The binder covers a patch of a bacterial restriction endonuclease where strand residues form a hydrophobic floor, bordered by helices and by loops from both ends of the chain. It is a nanobody, and numbering runs sequentially along each chain rather than following an antibody scheme.

Target: MEHKFQAYLHENYSYVEGSSAKGIDFPELLVDMKVTSIRQPQSSCPFKSARQKIFGLGYSLLVFVYDKTDDEKSHTGQLNIVHTIFVNSERTADFQTTSGIVKIIENEGNKDDLLAFFSERMLPVDEIEANRIADELLKEIPEIGYLTISNALQWRLQYRRVIEKADEVSGIIRVR

Starting nanobody: EVQLVESGGGLVQAGGSLRLSCVASGIIIRLSIIAWYRQPPGNERDWVATIIGDLILYADSVKGRFTVSRDNAKNTLYLQMNSLEPEDTATYYCWDLQRNIWGQGTLVTVSS

Computed backbone of the complex, before any changes:
């Protein structure tokens, strides 16, 4: 997959004079590049953090989504990228978690309501951190995030919603 | 204070060339994601090109004719436009995608 993706970049993108596609990463931009399948648009989540589910990953995402059919044996090594989506960092939080928090605060819920919600969602927080987060949320309501960050044994970033909402939600932009 | 200022627009005959500049202040262009958009008269804005680090993406309608380059010392992004057609007539904008900051635009008119 990485070899096909590098070929895609060489065929479809240009580079600043004196640069190449080899070893492309964007650490200074705070952008992480992801390549994923349209059938299950997801990637591994690098850490398990309640703060990231609520506030976002701390960086933006550039997501390349490919479509690979069962007839791939009859084709060359070309990678069929069908979506390229930029997700700004504040949109990288978990949709269900942020939507639930916003609903509680908008219905004039208190700190105990937030703490109960954290427990119900099984967020990985101890009592001290949960209280700190709840106090922060009562001072400033979070942005609604558009990833799904699953709580399964191995956490995943799921991109279906950002693909669907590209160009419809601030901070989720179709690049191509 | 973050500002983007476009310049270099003007009147040119079909087949001609122009180079647009986008000068940034308050940000470092090398560390930003910047796009060129254009708005033809009476129409919606169209995407032209985006630079992400050293990677450059072009709209199909301008690929091969337009080239993006960057001068880090001048904190300036360029759009070299060659083989201009009347359909390229538009106000051209640079946009800081991450900060949602637009420049004021520079008008390009391509006469037949």

The nanobody's CDR2 runs along the target's Tyr13 to Val16 and reaches Phe26 and Leu62, CDR1 meets Glu28 and Phe86, and CDR3 covers Phe86 and Ile173. All structures here are modeled, and every statement about binding is a prediction from those models, not a measurement. Each mutant is compared with the parent, the best design up to that point.

## Mutant 1: D54G

The binder's Asp54, in CDR2, touches target Val16 and Ser19, hydrogen bonds to Ser19 and pairs its backbone with Val16. Glycine is predicted to be neutral, so the parent stays. The Ser19 contacts vanish but the backbone bond survives, suggesting that the side chain is dispensable.

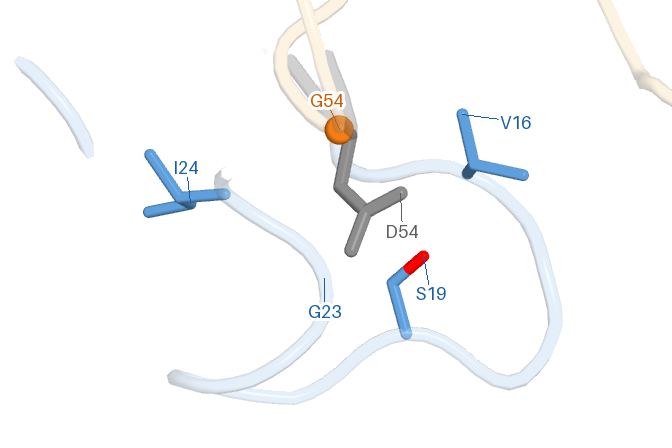
D54G near Val16, Ser19, Gly23 and Ile24, with the old side chain gray, the new one orange and target residues blue. Dashes in these pictures mark polar contacts in a single prediction; the text follows the consensus of the predictions, so the two can differ.

## Mutant 2: Y58Q

Tyr58 in CDR2 only grazes the target's Ser14 and Arg176. The calculation is indifferent to glutamine, and tyrosine stays. Gln58 brushes target Tyr13 and Ser14 just as lightly, as fits a peripheral position.

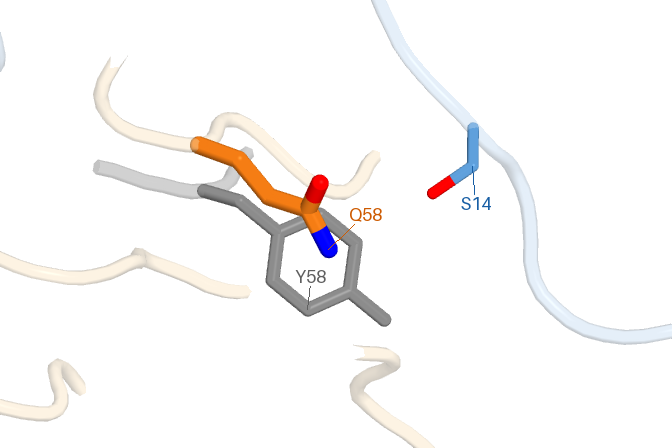
Y58Q beside target Ser14.

## Mutant 3: N100E

Asn100 in CDR3 has no lasting contact with the target. The substitution is predicted to boost binding and is carried forward. Glu100 hydrogen bonds to target Ser170 and the Gly171 backbone, and rests against Ile173. Its extra length probably brings a good hydrogen bond acceptor within reach of this loop.

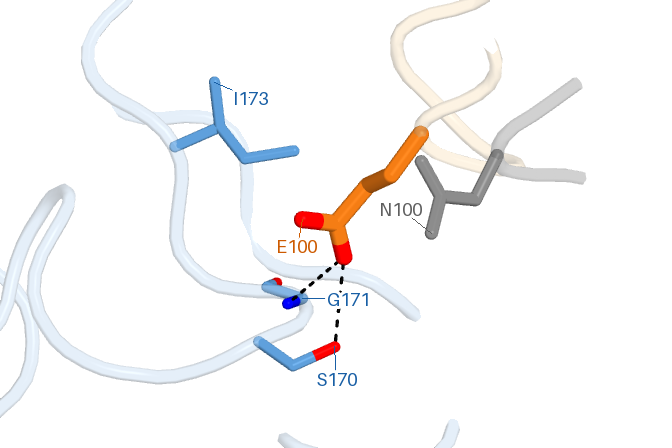
N100E with target Ser170, Gly171 and Ile173.

## Mutant 4: D54E

Binder Asp54 still has its backbone bond to target Val16 and its hydrogen bond to Ser19. Lengthening it is predicted to be neutral, so aspartate remains. Glu54 touches both residues but keeps only the backbone bond. As with glycine, the bond to Ser19 seems expendable.

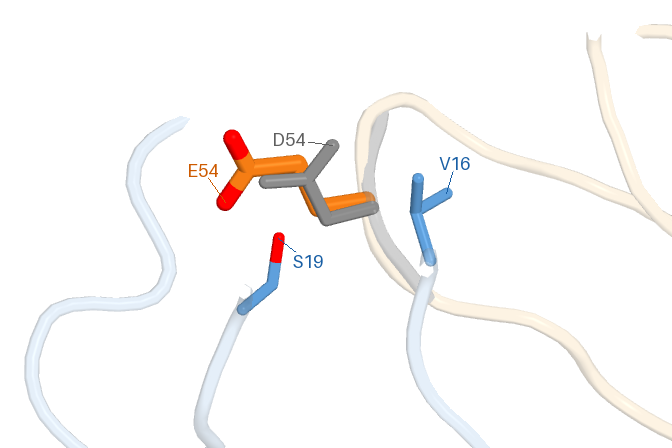
D54E with target Val16 and Ser19.

## Mutant 5: L97K

Leu97 in CDR3 sits against the target's Phe86 and Ile173. The lysine mutant is expected to be a much weaker binder and is dropped. It cannot be placed reliably on the target, plausibly because a charged amine is costly to bury among hydrophobic side chains.

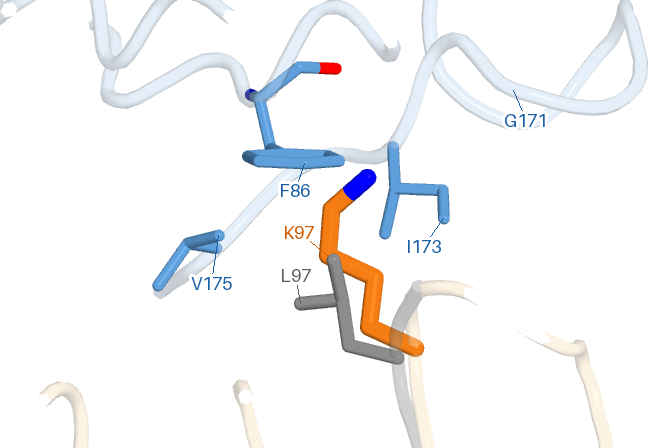
L97K laid onto the parent's pose, with target Phe86, Gly171, Ile173 and Val175.

## Mutant 6: L31N

Leu31 in CDR1 leans on target Glu28. Asparagine is favored by the calculation and joins the parent. It touches the same residue with no new hydrogen bond. A polar amide may suit an acidic neighbor, but the contacts do not explain the gain.

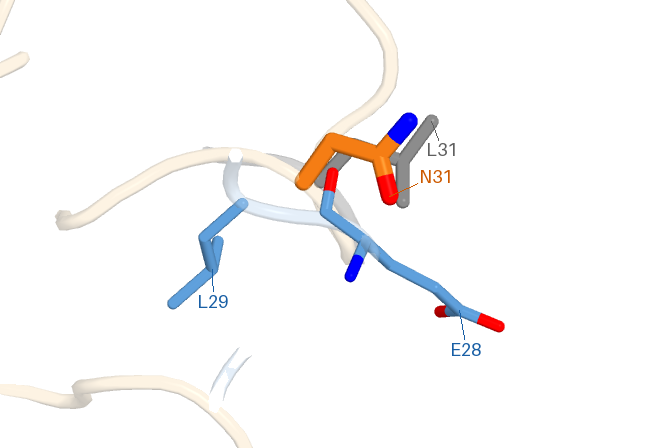
L31N beside target Glu28 and Leu29.

## Mutant 7: R30W

Arg30 in CDR1 forms a salt bridge with target Glu28. Tryptophan is predicted to diminish binding sharply, so arginine stays. The indole only skims target Leu29, apparently a poor trade for the charge pair.

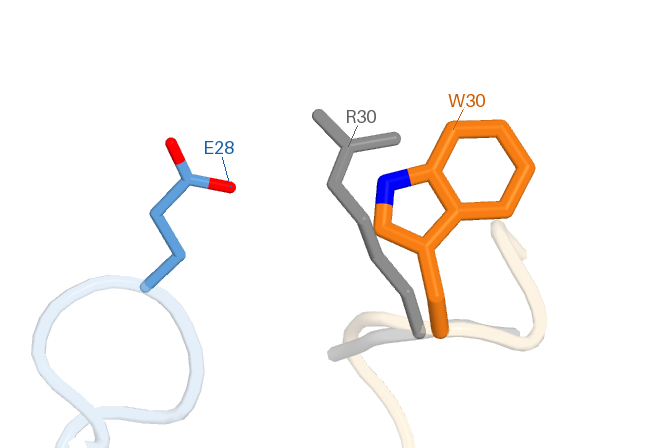
R30W near target Glu28.

## Mutant 8: T50F

Thr50 in CDR2 makes glancing contact with target Val175. Phenylalanine is strongly disfavored by the calculation and is discarded. Both Phe50 and the binder's Trp47 now press on Val175, but binder Asp54 loses its bond to Ser19, Leu55 leaves Ile24 and Glu100 leaves Ile173. The ring may be shifting the surrounding interface.

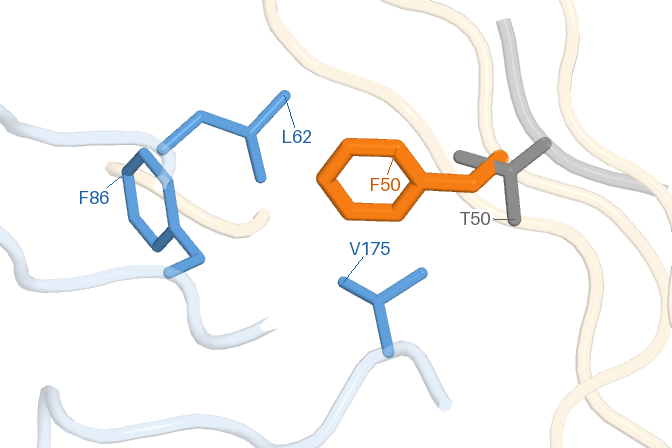
T50F with target Leu62, Phe86 and Val175.

## Mutant 9: I51S

Ile51 in CDR2 lightly brushes target Val16. Serine is expected to hurt, and isoleucine is retained. Ser51 makes no persistent target contact. The lost contact is small, so isoleucine may also help hold CDR2 in shape.

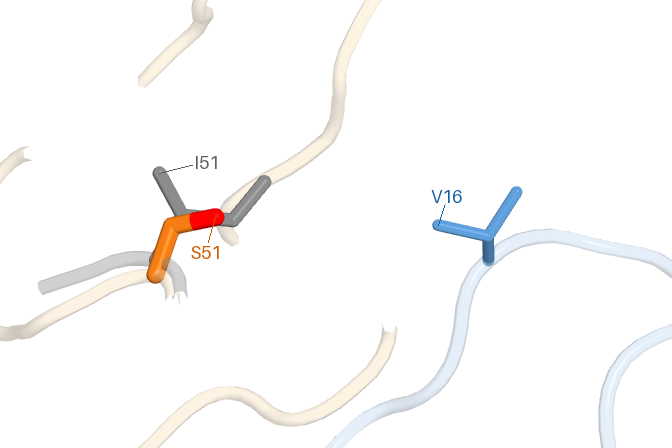
I51S near target Val16.

## Mutant 10: I52A

Ile52 in CDR2 nestles against the target's Phe26 and Leu62. Alanine is predicted to be severely deleterious and is not kept. The model finds no dependable binding arrangement, probably because a methyl group leaves this hydrophobic site unfilled.

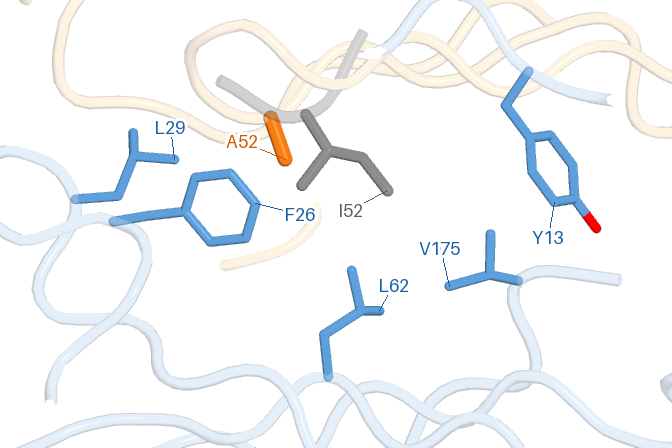
I52A with target Tyr13, Phe26, Leu29, Leu62 and Val175.

## Mutant 11: S32T

Ser32 in CDR1 just reaches target Leu29. Threonine is expected to help, and this mutant becomes the parent. The contact remains marginal and does not account for the result, though a beta-branched side chain might steady the loop.

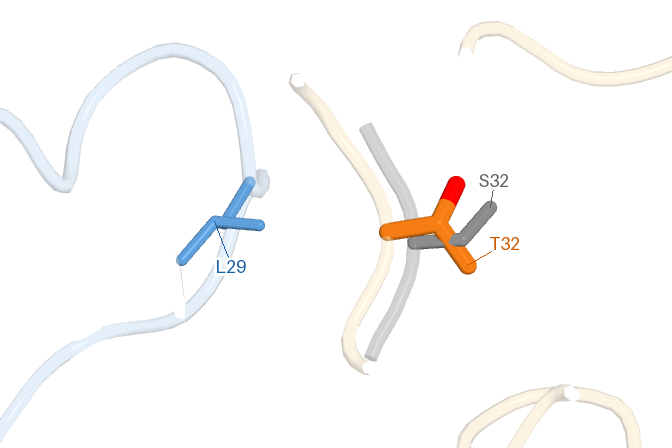
S32T beside target Leu29.

## Mutant 12: I52W

Here tryptophan replaces the binder's Ile52, which lies against target Phe26 and Leu62. The mutant is expected to be a far weaker binder, so the parent stands. Again no reliable placement emerges. Together with the alanine result, this suggests a site that needs filling but has no room for an indole.

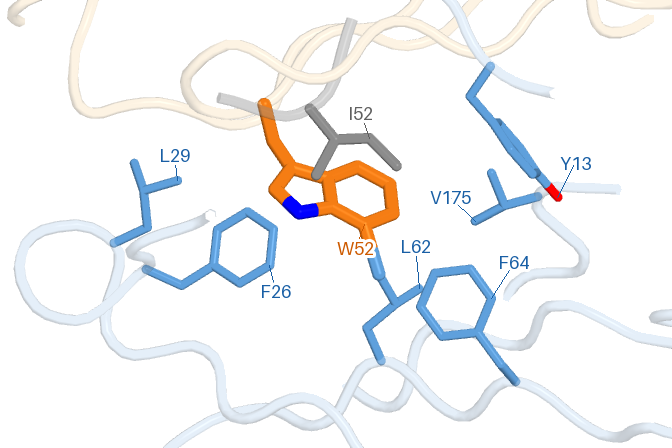
I52W with target Tyr13, Phe26, Leu29, Leu62, Phe64 and Val175.

## Mutant 13: L57K

Leu57 in CDR2 contacts the target's Tyr13 and Arg176. Lysine is predicted to be beneficial and is adopted. It keeps Tyr13, leaves Arg176 and forms no salt bridge. Its methylenes may cover the ring while its charge faces solvent, but the contacts show no clear source of the gain.

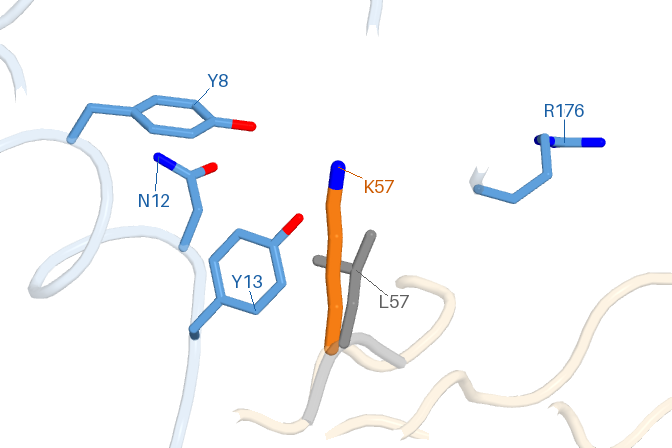
L57K with target Tyr8, Asn12, Tyr13 and Arg176.

## Mutant 14: T50A

The binder's Thr50 now grazes target Val175 and Arg176. Alanine is expected to hurt badly, and threonine stays. Ala50 has no stable target contact, and binder Leu97 loses Val175, although Lys57 picks up Arg176. Since both a larger and a smaller residue are disfavored, threonine may be a well-sized support for its neighbors.

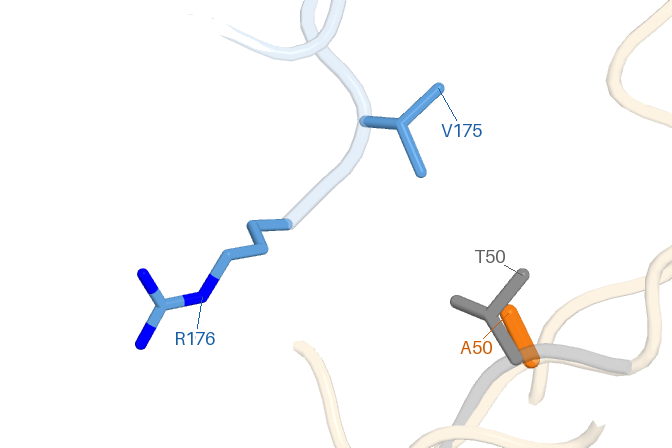
T50A near target Val175 and Arg176.

## Mutant 15: I33Y

Ile33 in CDR1 rests on target Phe86. Tyrosine is predicted to diminish binding greatly and is set aside. It reaches target Phe26 and Leu29 as well as Phe86, but binder Ile52 loses Leu62. The ring probably crowds that sensitive neighbor, outweighing the added contact.

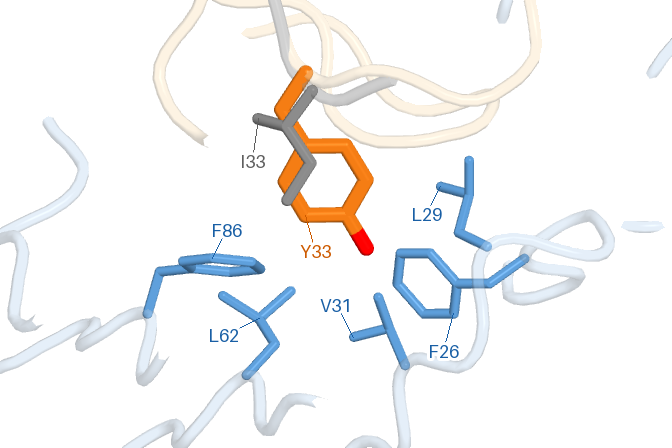
I33Y with target Phe26, Leu29, Val31, Leu62 and Phe86.

## Mutant 16: N31L

This substitution restores leucine in place of the binder's Asn31, which touches target Glu28. It is predicted to be neutral, so asparagine stays. Leucine makes the same contact. The earlier advantage of asparagine does not reappear in this parent, so it is uncertain or depends on the surrounding sequence.

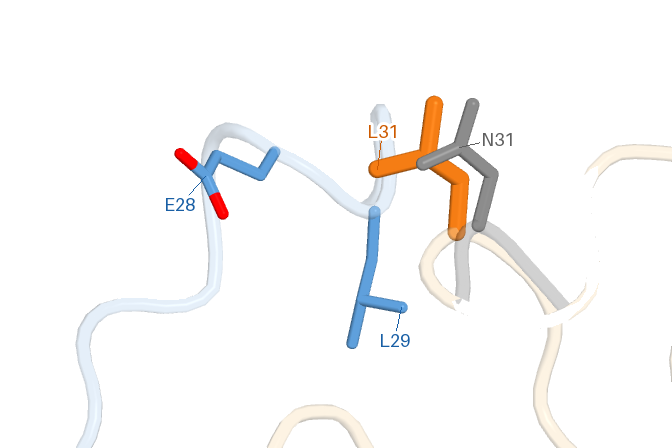
N31L beside target Glu28 and Leu29.

## Mutant 17: L97Y

The binder's Leu97 now contacts target Phe86, Ile173 and Val175. The calculation heavily disfavors tyrosine, leaving the parent unchanged. Tyr97 touches the same residues, but binder Trp95 loses Ile173. Taken with the lysine result, the site appears to need a side chain that is both nonpolar and compact.

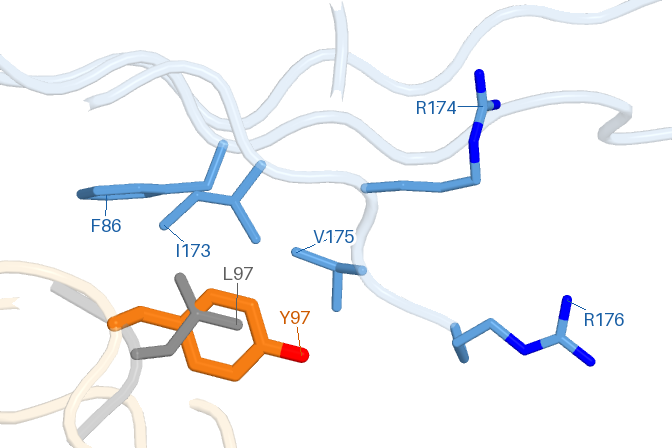
L97Y with target Phe86, Ile173, Arg174, Val175 and Arg176.

## Mutant 18: K57R

The binder's Lys57 lies along target Tyr13. Arginine is expected to neither help nor hurt, and lysine is kept. Arg57 holds the same contact, suggesting that either long, basic side chain suits this spot.

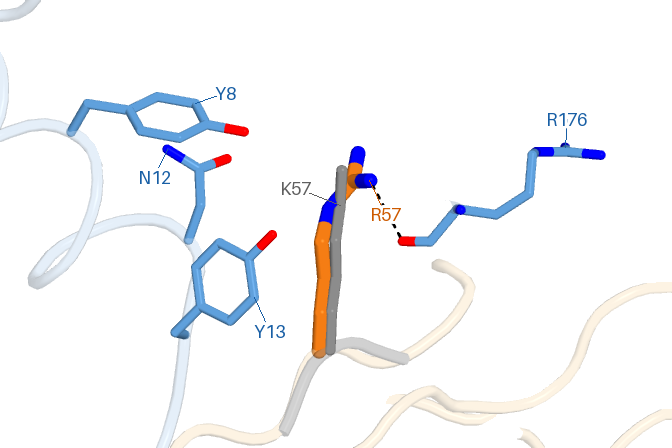
K57R with target Tyr8, Asn12, Tyr13 and Arg176.

## What the predictions favor

The best design carries L31N/S32T/L57K/N100E. It is expected to be a much stronger binder than the starting nanobody, and its interface is modeled with confidence.

Final nanobody: EVQLVESGGGLVQAGGSLRLSCVASGIIIRNTIIAWYRQPPGNERDWVATIIGDLIKYADSVKGRFTVSRDNAKNTLYLQMNSLEPEDTATYYCWDLQREIWGQGTLVTVSS

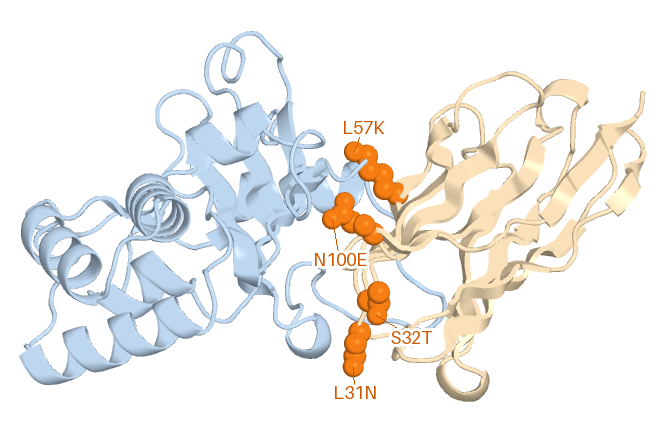
The final complex, with the target pale blue, the binder pale orange and side chains that differ from the start as orange spheres.

At the center, the predictions favor medium-sized aliphatic side chains: binder Ile52 against target Phe26 and Leu62, Ile33 against Phe86, and Leu97 against Phe86, Ile173 and Val175. Binder Thr50 and Ile51 are worth preserving despite their modest contacts. Trp95 on target Ile173 and the backbone bonds from binder Asp54 and Ile56 to target Val16 and Ser14 are present in both the starting and final models, though their contribution is not tested directly.

Around the rim, the calculation favors binder Arg30 paired with target Glu28, Glu100 reaching Ser170 and Gly171, and lysine or arginine at binder position 57 beside Tyr13. Thr32 is favored for unclear reasons, the case for Asn31 is doubtful, and positions 54 and 58 tolerate the substitutions tried.

The changes predicted to be worth avoiding are bulky aromatics at binder positions 33, 50, 52 and 97, smaller residues at 50 to 52, a positive charge at 97, and loss of the Arg30 salt bridge. In these models, a close fit matters more than touching extra target residues.